Design review: a minibinder for a head decoration protein

Target, a head decoration protein from Pseudomonadota: MTVLTQPPGMGDVLKYELNPNFTRESVTLLAGAAYPVGAVLGRITASGKYKLATSGGTDGAQTAAAVLLYAVDATAADASALVVTRGPAIVSKAALVFDATVDDPAKTVTKHGQLTALGIIPRDTA

Starting binder, 66 residues: SRAERRKLQEEWVEEVMKDPAIRETNKKRLREMLAAFLKQGKGNEENIEEVRMMLEMFDRYERENQ

Folding the sequences together gives this model.
């Protein structure tokens, strides 16, 4: 059995992107959580800050808007993050990490559709 | 490799083609990227080639599926 001794890296989530100058943005993550690589994020309309995209709610973050490329610890304070916000890009479905409210397959499919609308295509294989 | 990258680009185009609204949004975005690369000039030759190729893939797919 292989023991995973390294945390997931960007290459585990981002399989293709045309040009990072056009697909990536620097954003602010809302304090109160540690965000792992592959976190599916939504944008809070009122503040412009990002948090884990929820299933349900009305603050704007209920719609997936980005995928996190590097782990960020925002437990104590807001933190800057590099995210993919638009395509052309392909991400690994298996490497995506969701908020606790995204807790069944239908909700996950909804998030995949929201990412697809941005041109960020979730991919089943490798 | 260039061949592996091209396969991923084609896969992306094929998925985006499935929904007309997503297709048109992304084609528009690609055209805007192309214009930006051309305006910047030197150093963007590979980026220009890739975007033109992806736009050509959309055109080919549309012809073959019309």
């Amino acid at each position: 059995m292989t023991v995973l001794t390294q945390p997931p890296g960007m290459g585990d989530v981002l399989k293709y992107e045309l040009n990072p100058n056009f697909t990536r943005e620097s954003v602010t993550l809302l304090a109160g959580a540690a965000y792992p690589v592959g976190a599916v994020l939504g944008r809070i309309t009122a503040s412009g800050k990002y948090k884990l995209a929820t299933s349900g709610g009305t603050d704007g973050a209920q719609t997936a808007a980005a995928v996190l490329l590097y782990a960020v610890d925002a437990t104590a304070a807001d933190a800057s993050a590099l995210v993919v916000t638009r395509g052309p890009a392909i991400v690994s479905k298996a490497a995506l990490v969701f908020d606790a409210t995204v807790d069944d397959p239908a909700k996950t499919v909804t998030k995949h559709g929201q990412l697809t609308a941005l041109g960020i295509i979730p991919r089943d294989t490798a | 490799s260039r061949a592996e990258r091209r396969k991923l680009q084609e896969e992306w185009v094929e998925e985006v083609m499935k929904d007309p609204a997503i297709r048109e949004t992304n084609k528009k975005r690609l055209r805007e990227m192309l214009a930006a690369f051309l305006k910047q000039g030197k150093g963007n030759e590979e980026n220009i080639e890739e975007v033109r190729m992806m736009l050509e893939m959309f055109d080919r797919y549309e012809r073959e599926n019309q």

The site combined target strands (K15 to E17, A89, I90, I121, R123), loops (L18, N19, F22, R86 to P88, G119) and a helical stretch (T116 to L118). The binder's first helix lay against the strands, with its W12 resting on target P88, A89, I90 and I121 and hydrogen bonding to the G119 backbone. Its second helix ran from target T116 past P88 to F22, and its third reached L18, N19 and P88. All structures, and all verdicts on whether binding rose, fell or held, were computed rather than measured.

Mutant 1. Relative to the running best, then the starting design, Q9F/L30K was predicted to bind far worse. Binder Q9, in the first helix, had leaned on target Y16 and hydrogen bonded to it, while L30, in the second, had covered P88. The mutant could not be placed reliably on the target, so its contacts were unknown. Phenylalanine cannot keep that hydrogen bond, and lysine would bring charge to a nonpolar contact, but neither change could be blamed alone. Both were dropped.

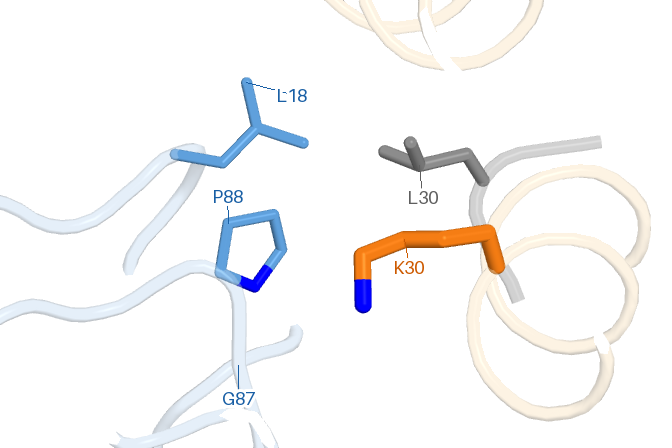
L30K near target L18, G87 and P88, with the old side chain in gray, the new one in orange and the target's residues in blue. Here and below, any dashes link polar atoms that lie close in one sampled model; the text follows the consensus of the predictions, so the two can differ.

Mutant 2. Put simply, R5Q made the binder stick less tightly in the model. In the first helix, R5 had lain along target Y16 and hydrogen bonded to the backbone of E17 and L18. Glutamine only grazed Y16. Arginine's length and its hydrogen-donating tip probably let it serve both the ring and the backbone beyond, and R5 stayed.

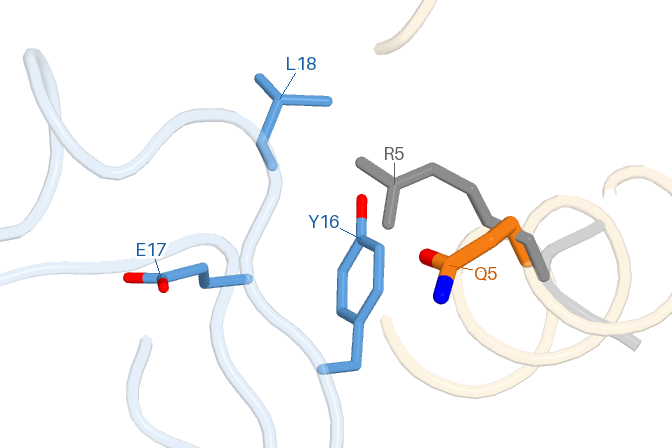
R5Q with target Y16, E17 and L18.

Mutant 3. The complex with the E11R variant was predicted to be about as tight as the running best. Binder E11, in the first helix, had formed a salt bridge with target R123. The new arginine lay against R123 despite their matching charges. The bridge therefore seemed to be worth little, perhaps because water competes well for such charges. E11 was retained.

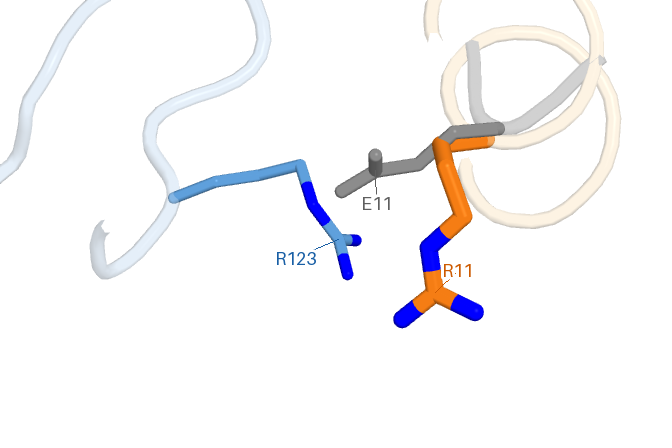
E11R with target R123.

Mutant 4. If tested, M33Y was expected to come out ahead of the running best. Methionine at this second-helix position had touched target F22 and P88. Tyrosine kept both, reached L18 and hydrogen bonded to the G87 backbone, although binder M54 lost contact with P88. A broad ring plausibly filled the space among these nonpolar side chains better than a thin, flexible chain had. M33Y was carried forward.

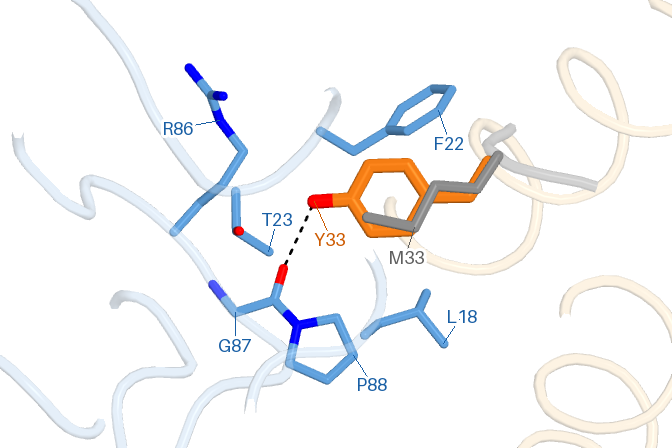
M33Y with target L18, F22, T23 and R86 to P88.

Mutant 5. Introducing L8V/E11M left predicted binding about where it had been. In the first helix, the shorter V8 still met target Y16 but no longer reached I90, and M11 replaced the salt bridge to R123 with simple contact. Elsewhere, binder Y33 gained contact with target R86, and binder R5 lost its bond to the E17 backbone. The result again suggested a dispensable salt bridge, though small gains and losses could have cancelled. Neither change was kept.

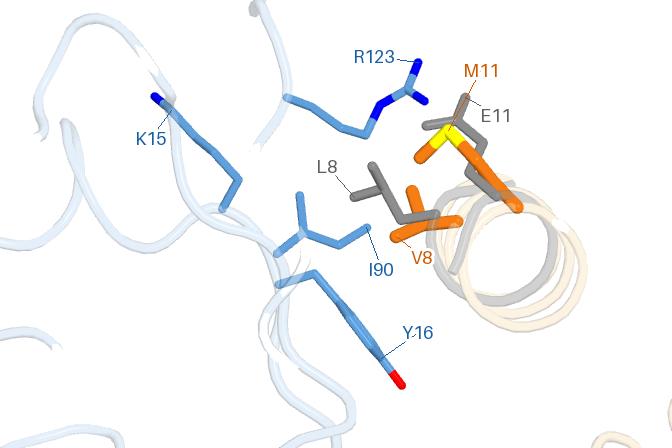
L8V/E11M with target K15, Y16, I90 and R123.

Mutant 6. Relative to the running best, N26Q/N44V probably bound better, according to the model. In the second helix, N26 had only skimmed target T116 to G119. Glutamine, longer by one methylene, hydrogen bonded to the L118 backbone and settled against G119, while binder R29 gave up a bond to that same backbone. In the binder's loop, N44 had made no lasting contact, and valine brushed target N19. The added reach at position 26 offered the more visible explanation, but this mutant could not divide the credit. Both changes were carried forward.

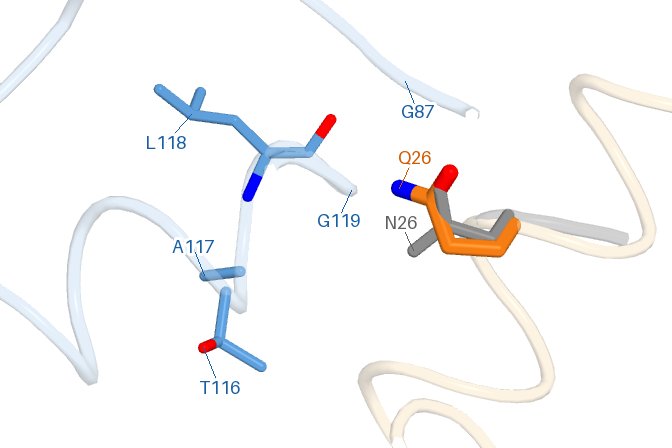
N26Q with target G87 and T116 to G119.

Mutant 7. In short, F37Q loosened the binder's predicted hold. F37, in the second helix, had covered target L18, N19 and F22, whereas glutamine found no stable partner. Binder Y33 also lost P88 and its bond to G87, and A36 lost F22; a new hydrogen bond from binder E50 to target Y16 did not compensate. The ring probably both covered this largely nonpolar patch and steadied its neighbours. F37 stayed.

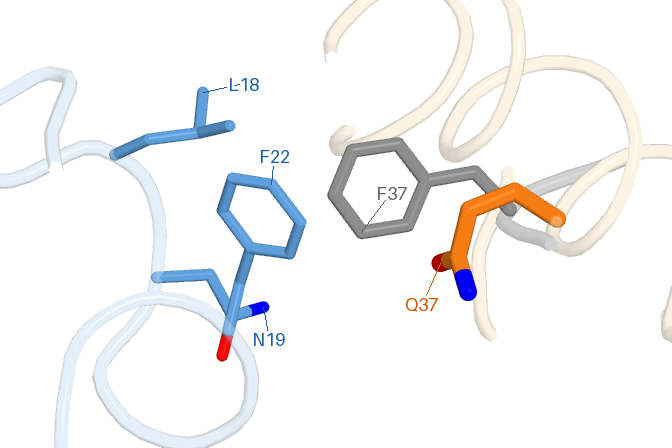
F37Q with target L18, N19 and F22.

Mutant 8. The complex with the F37M/E50L variant was computed to be far weaker than the running best. Methionine, though nonpolar, held none of F37's contacts. In the third helix, L50 rested on target L18, which E50 had scarcely reached. Binder Y33 traded its bond to G87 for one to N19, while binder Q9 lost its bond to Y16 and R29 left target R86. With F37Q, this suggested that position 37 needed a ring's shape as well as nonpolar character, although E50L may have added to the loss. Both changes were dropped.

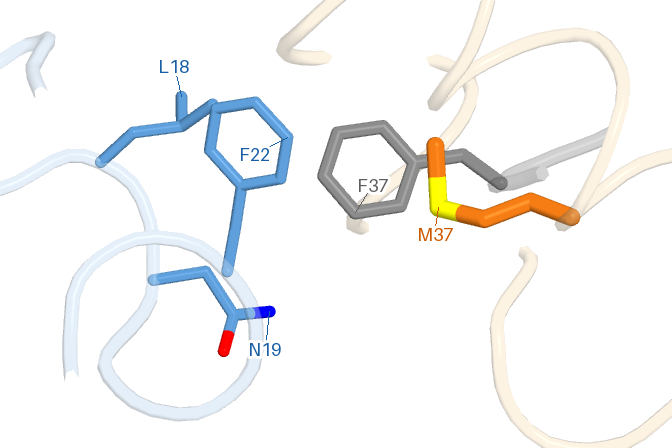
F37M with target L18, N19 and F22.

Mutant 9. In a test, Q9E would be expected to finish level with the running best. Glutamate has nearly the shape of glutamine and can also accept a hydrogen bond, and it kept both the bond and the contact with target Y16. Binder L8 gained contact with target R123, and R29 regained its bond to the L118 backbone, without a clear predicted benefit. Q9 was retained.

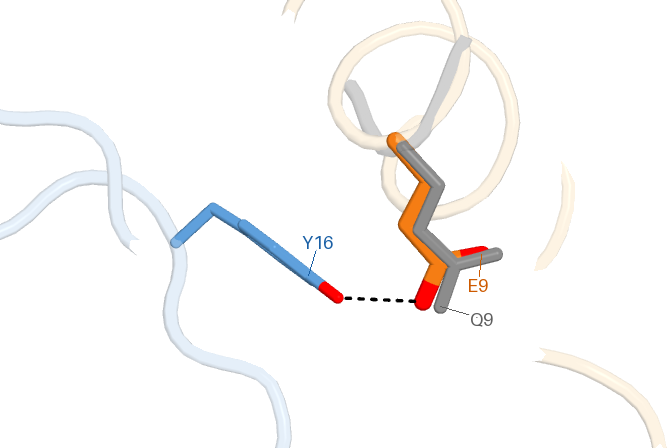
Q9E with target Y16.

Mutant 10. Introducing V44S lowered predicted binding. Valine in the binder's loop had only brushed target N19, and serine made no persistent contact. Binder F37 lost N19, while binder K42 gained contact with target F22. So light a touch hardly explained the result; valine may have helped position the loop and nearby F37. V44 stayed, and now seemed a possible contributor to the gain in mutant 6.

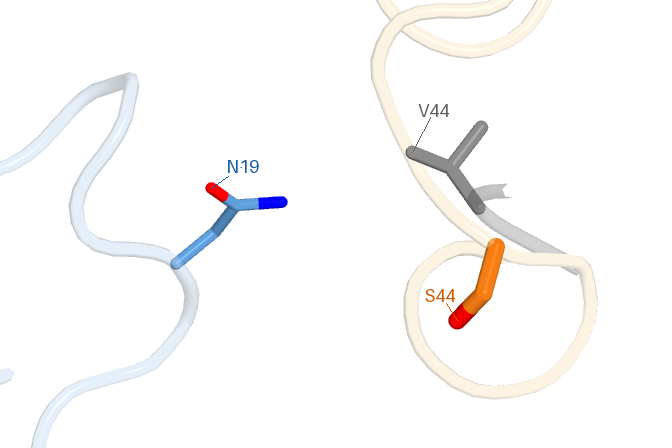
V44S with target N19.

Mutant 11. Against the running best, Q26V/A36G was predicted to bind far worse. Valine, short and unable to hydrogen bond through its side chain, lost Q26's hold on target L118 and G119. Further along the second helix, glycine removed the methyl group with which A36 had met target F22. Both replacements also favor helices less than the originals, so the cost could have included stability. Their shares were not separable, and neither was kept.

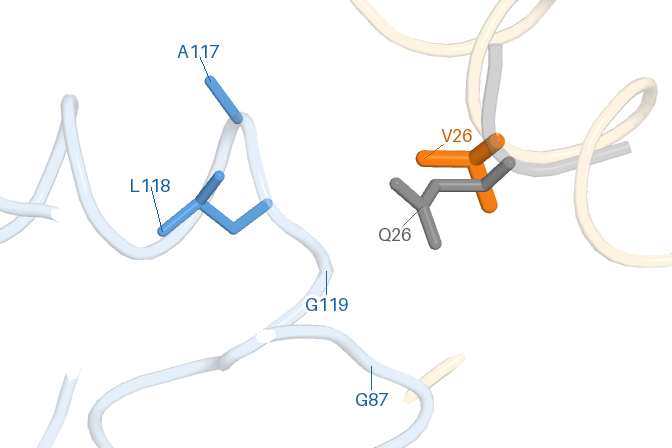
Q26V with target G87, A117, L118 and G119.

Mutant 12. Put plainly, Q26V/N47Q made the modelled binder stick far less tightly. V26 again made no lasting contact. In the third helix, N47 had hydrogen bonded to target N19 and the L18 backbone, but glutamine only grazed them, its amide perhaps carried past the right spot. Q26V was common to this loss and the previous one, which cast suspicion on it without clearing its partners. Both changes were dropped.

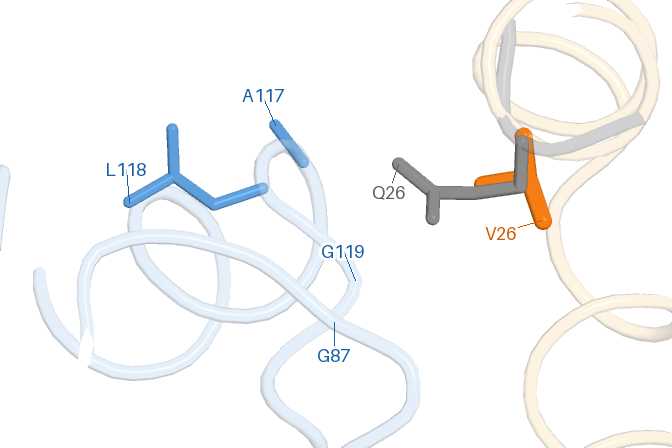
Q26V, from the Q26V/N47Q mutant, with target G87, A117, L118 and G119.

Mutant 13. The R29Q variant was computed to hold the target about as tightly as the running best. R29, in the second helix, had lain against target R86, close to its like charge. Glutamine kept the contact, removed the charge and hydrogen bonded to the G87 backbone. These apparent benefits did not show in the outcome, so the repulsion may have been mild. R29 was retained.

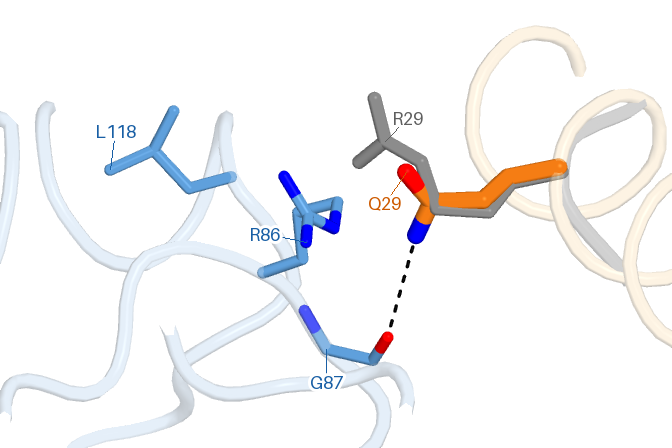
R29Q with target R86, G87 and L118.

Mutant 14. If tested, E11V/Q26D was expected to fall far behind the running best. V11 touched target I90 and R123, and binder E15 took over the salt bridge. D26 lost L118 and G119 and only skimmed A117. The surroundings shifted too: binder I22 left target A117, R29 moved from target R86 to bond with the A117 backbone, and W12 gained contact with G119. Since position 11 had tolerated other changes, Q26D was the likelier cause, though it was not isolated. Aspartate is shorter than glutamine and cannot donate a hydrogen bond to a backbone carbonyl. Neither change was kept.

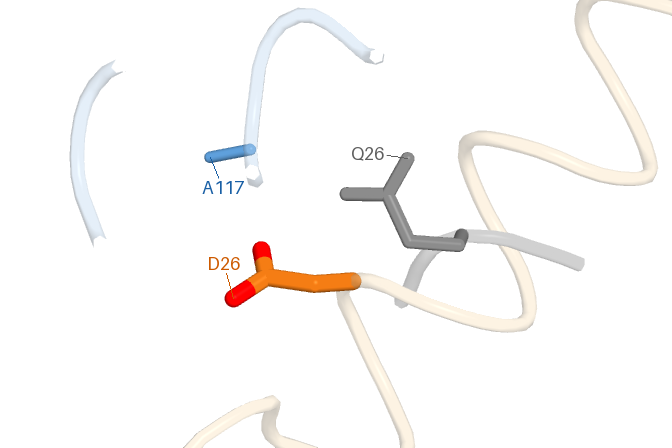
Q26D with target A117, the old binder laid onto the new pose.

Mutant 15. Introducing E11R/A36L sharply lowered predicted binding. The model gave no dependable placement for the complex, so the fate of the contacts from binder E11 to target R123 and from A36 to F22 could not be read. E11R alone had been neutral in an earlier design, which pointed toward A36L. Leucine may have been too bulky for the space beside F22. Both changes were dropped.

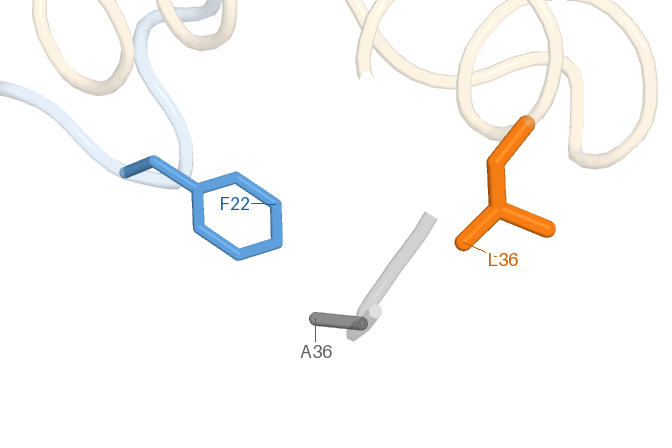
A36L with target F22, the variant laid onto the earlier design's pose.

Mutant 16. Relative to the running best, Y33F was predicted to bind about the same. Phenylalanine kept the contacts with target L18, F22 and P88 and added R86, but lacked the hydroxyl that had bonded to the G87 backbone. The ring, more than that bond, therefore seemed to account for the gain in mutant 4. Y33 was retained.

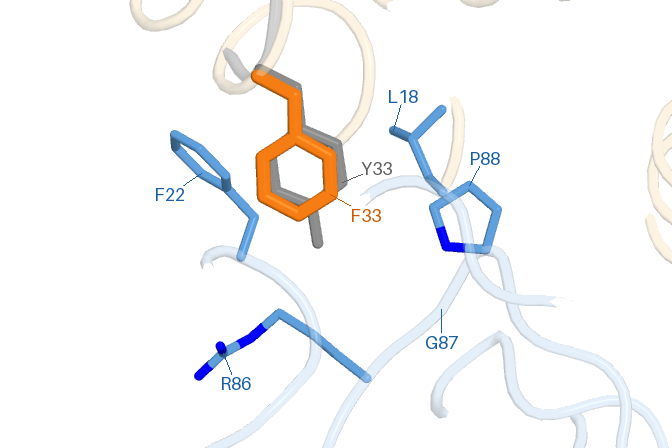
Y33F with target L18, F22 and R86 to P88.

Mutant 17. Simply put, R5H/Y33M weakened the predicted grip. H5 stayed against target Y16 but lost the backbone bonds to E17 and L18. M33 still touched L18, F22 and P88, without the bond to G87. Binder Q9 also lost its bond to Y16, R29 left target R86, and F37 left target L18. The result agreed with the earlier preferences for arginine at 5 and a ring at 33, without showing which mattered more. Neither change was kept.

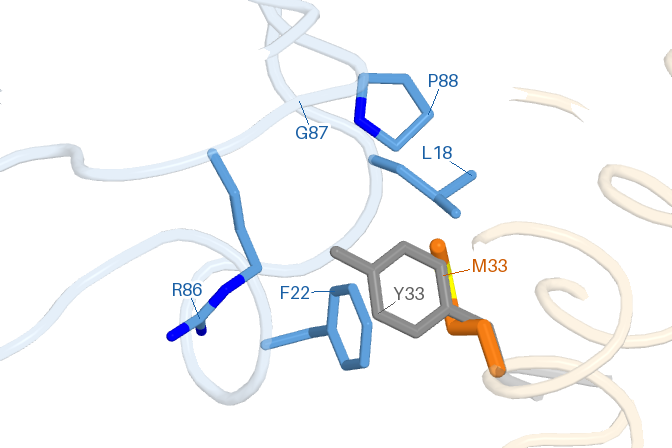
Y33M with target L18, F22 and R86 to P88.

The best design overall was mutant 6, which differed from the start by N26Q/M33Y/N44V. It was predicted to bind far better than the starting design, with a confidently modelled interface.

Final binder: SRAERRKLQEEWVEEVMKDPAIRETQKKRLREYLAAFLKQGKGVEENIEEVRMMLEMFDRYERENQ

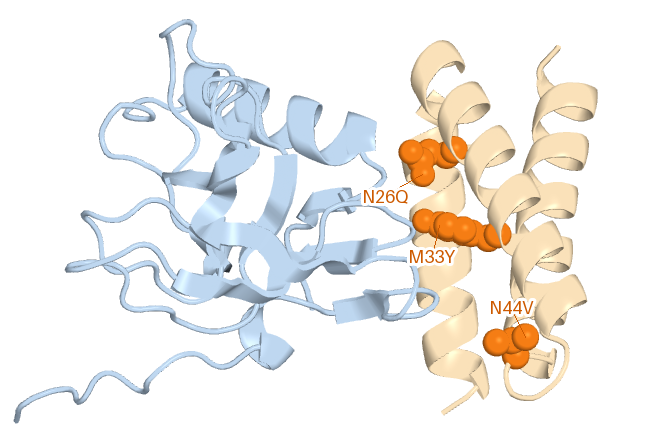
The whole final complex, with the target in pale blue, the binder in pale orange and the side chains that differ from the start as orange spheres.

The predictions favored aromatic rings over the target's L18, F22 and P88 patch: tyrosine or phenylalanine at binder position 33 and phenylalanine at 37. They also favored side chains that reached exposed target backbone, clearly for R5 at E17 and L18, and more tentatively for Q26 at L118 and N47 at L18 and N19, which were changed only in pairs. Valine was preferred to serine at 44, and glutamine or glutamate at 9 suited target Y16. Alanine appeared to fit at 36, and leucine at 30 remained the safer choice over P88. Binder W12, E15, V16, I22 and V51 also made up the interface but were never varied.

The predictions argued against flexible replacements for the rings and shorter residues at 5 and, less directly, against valine or aspartate at 26 and glycine or bulk at 36. Charge matching at binder positions 11 and 29, opposite target R123 and R86, made little computed difference, so shape and reach looked like the better things to optimize.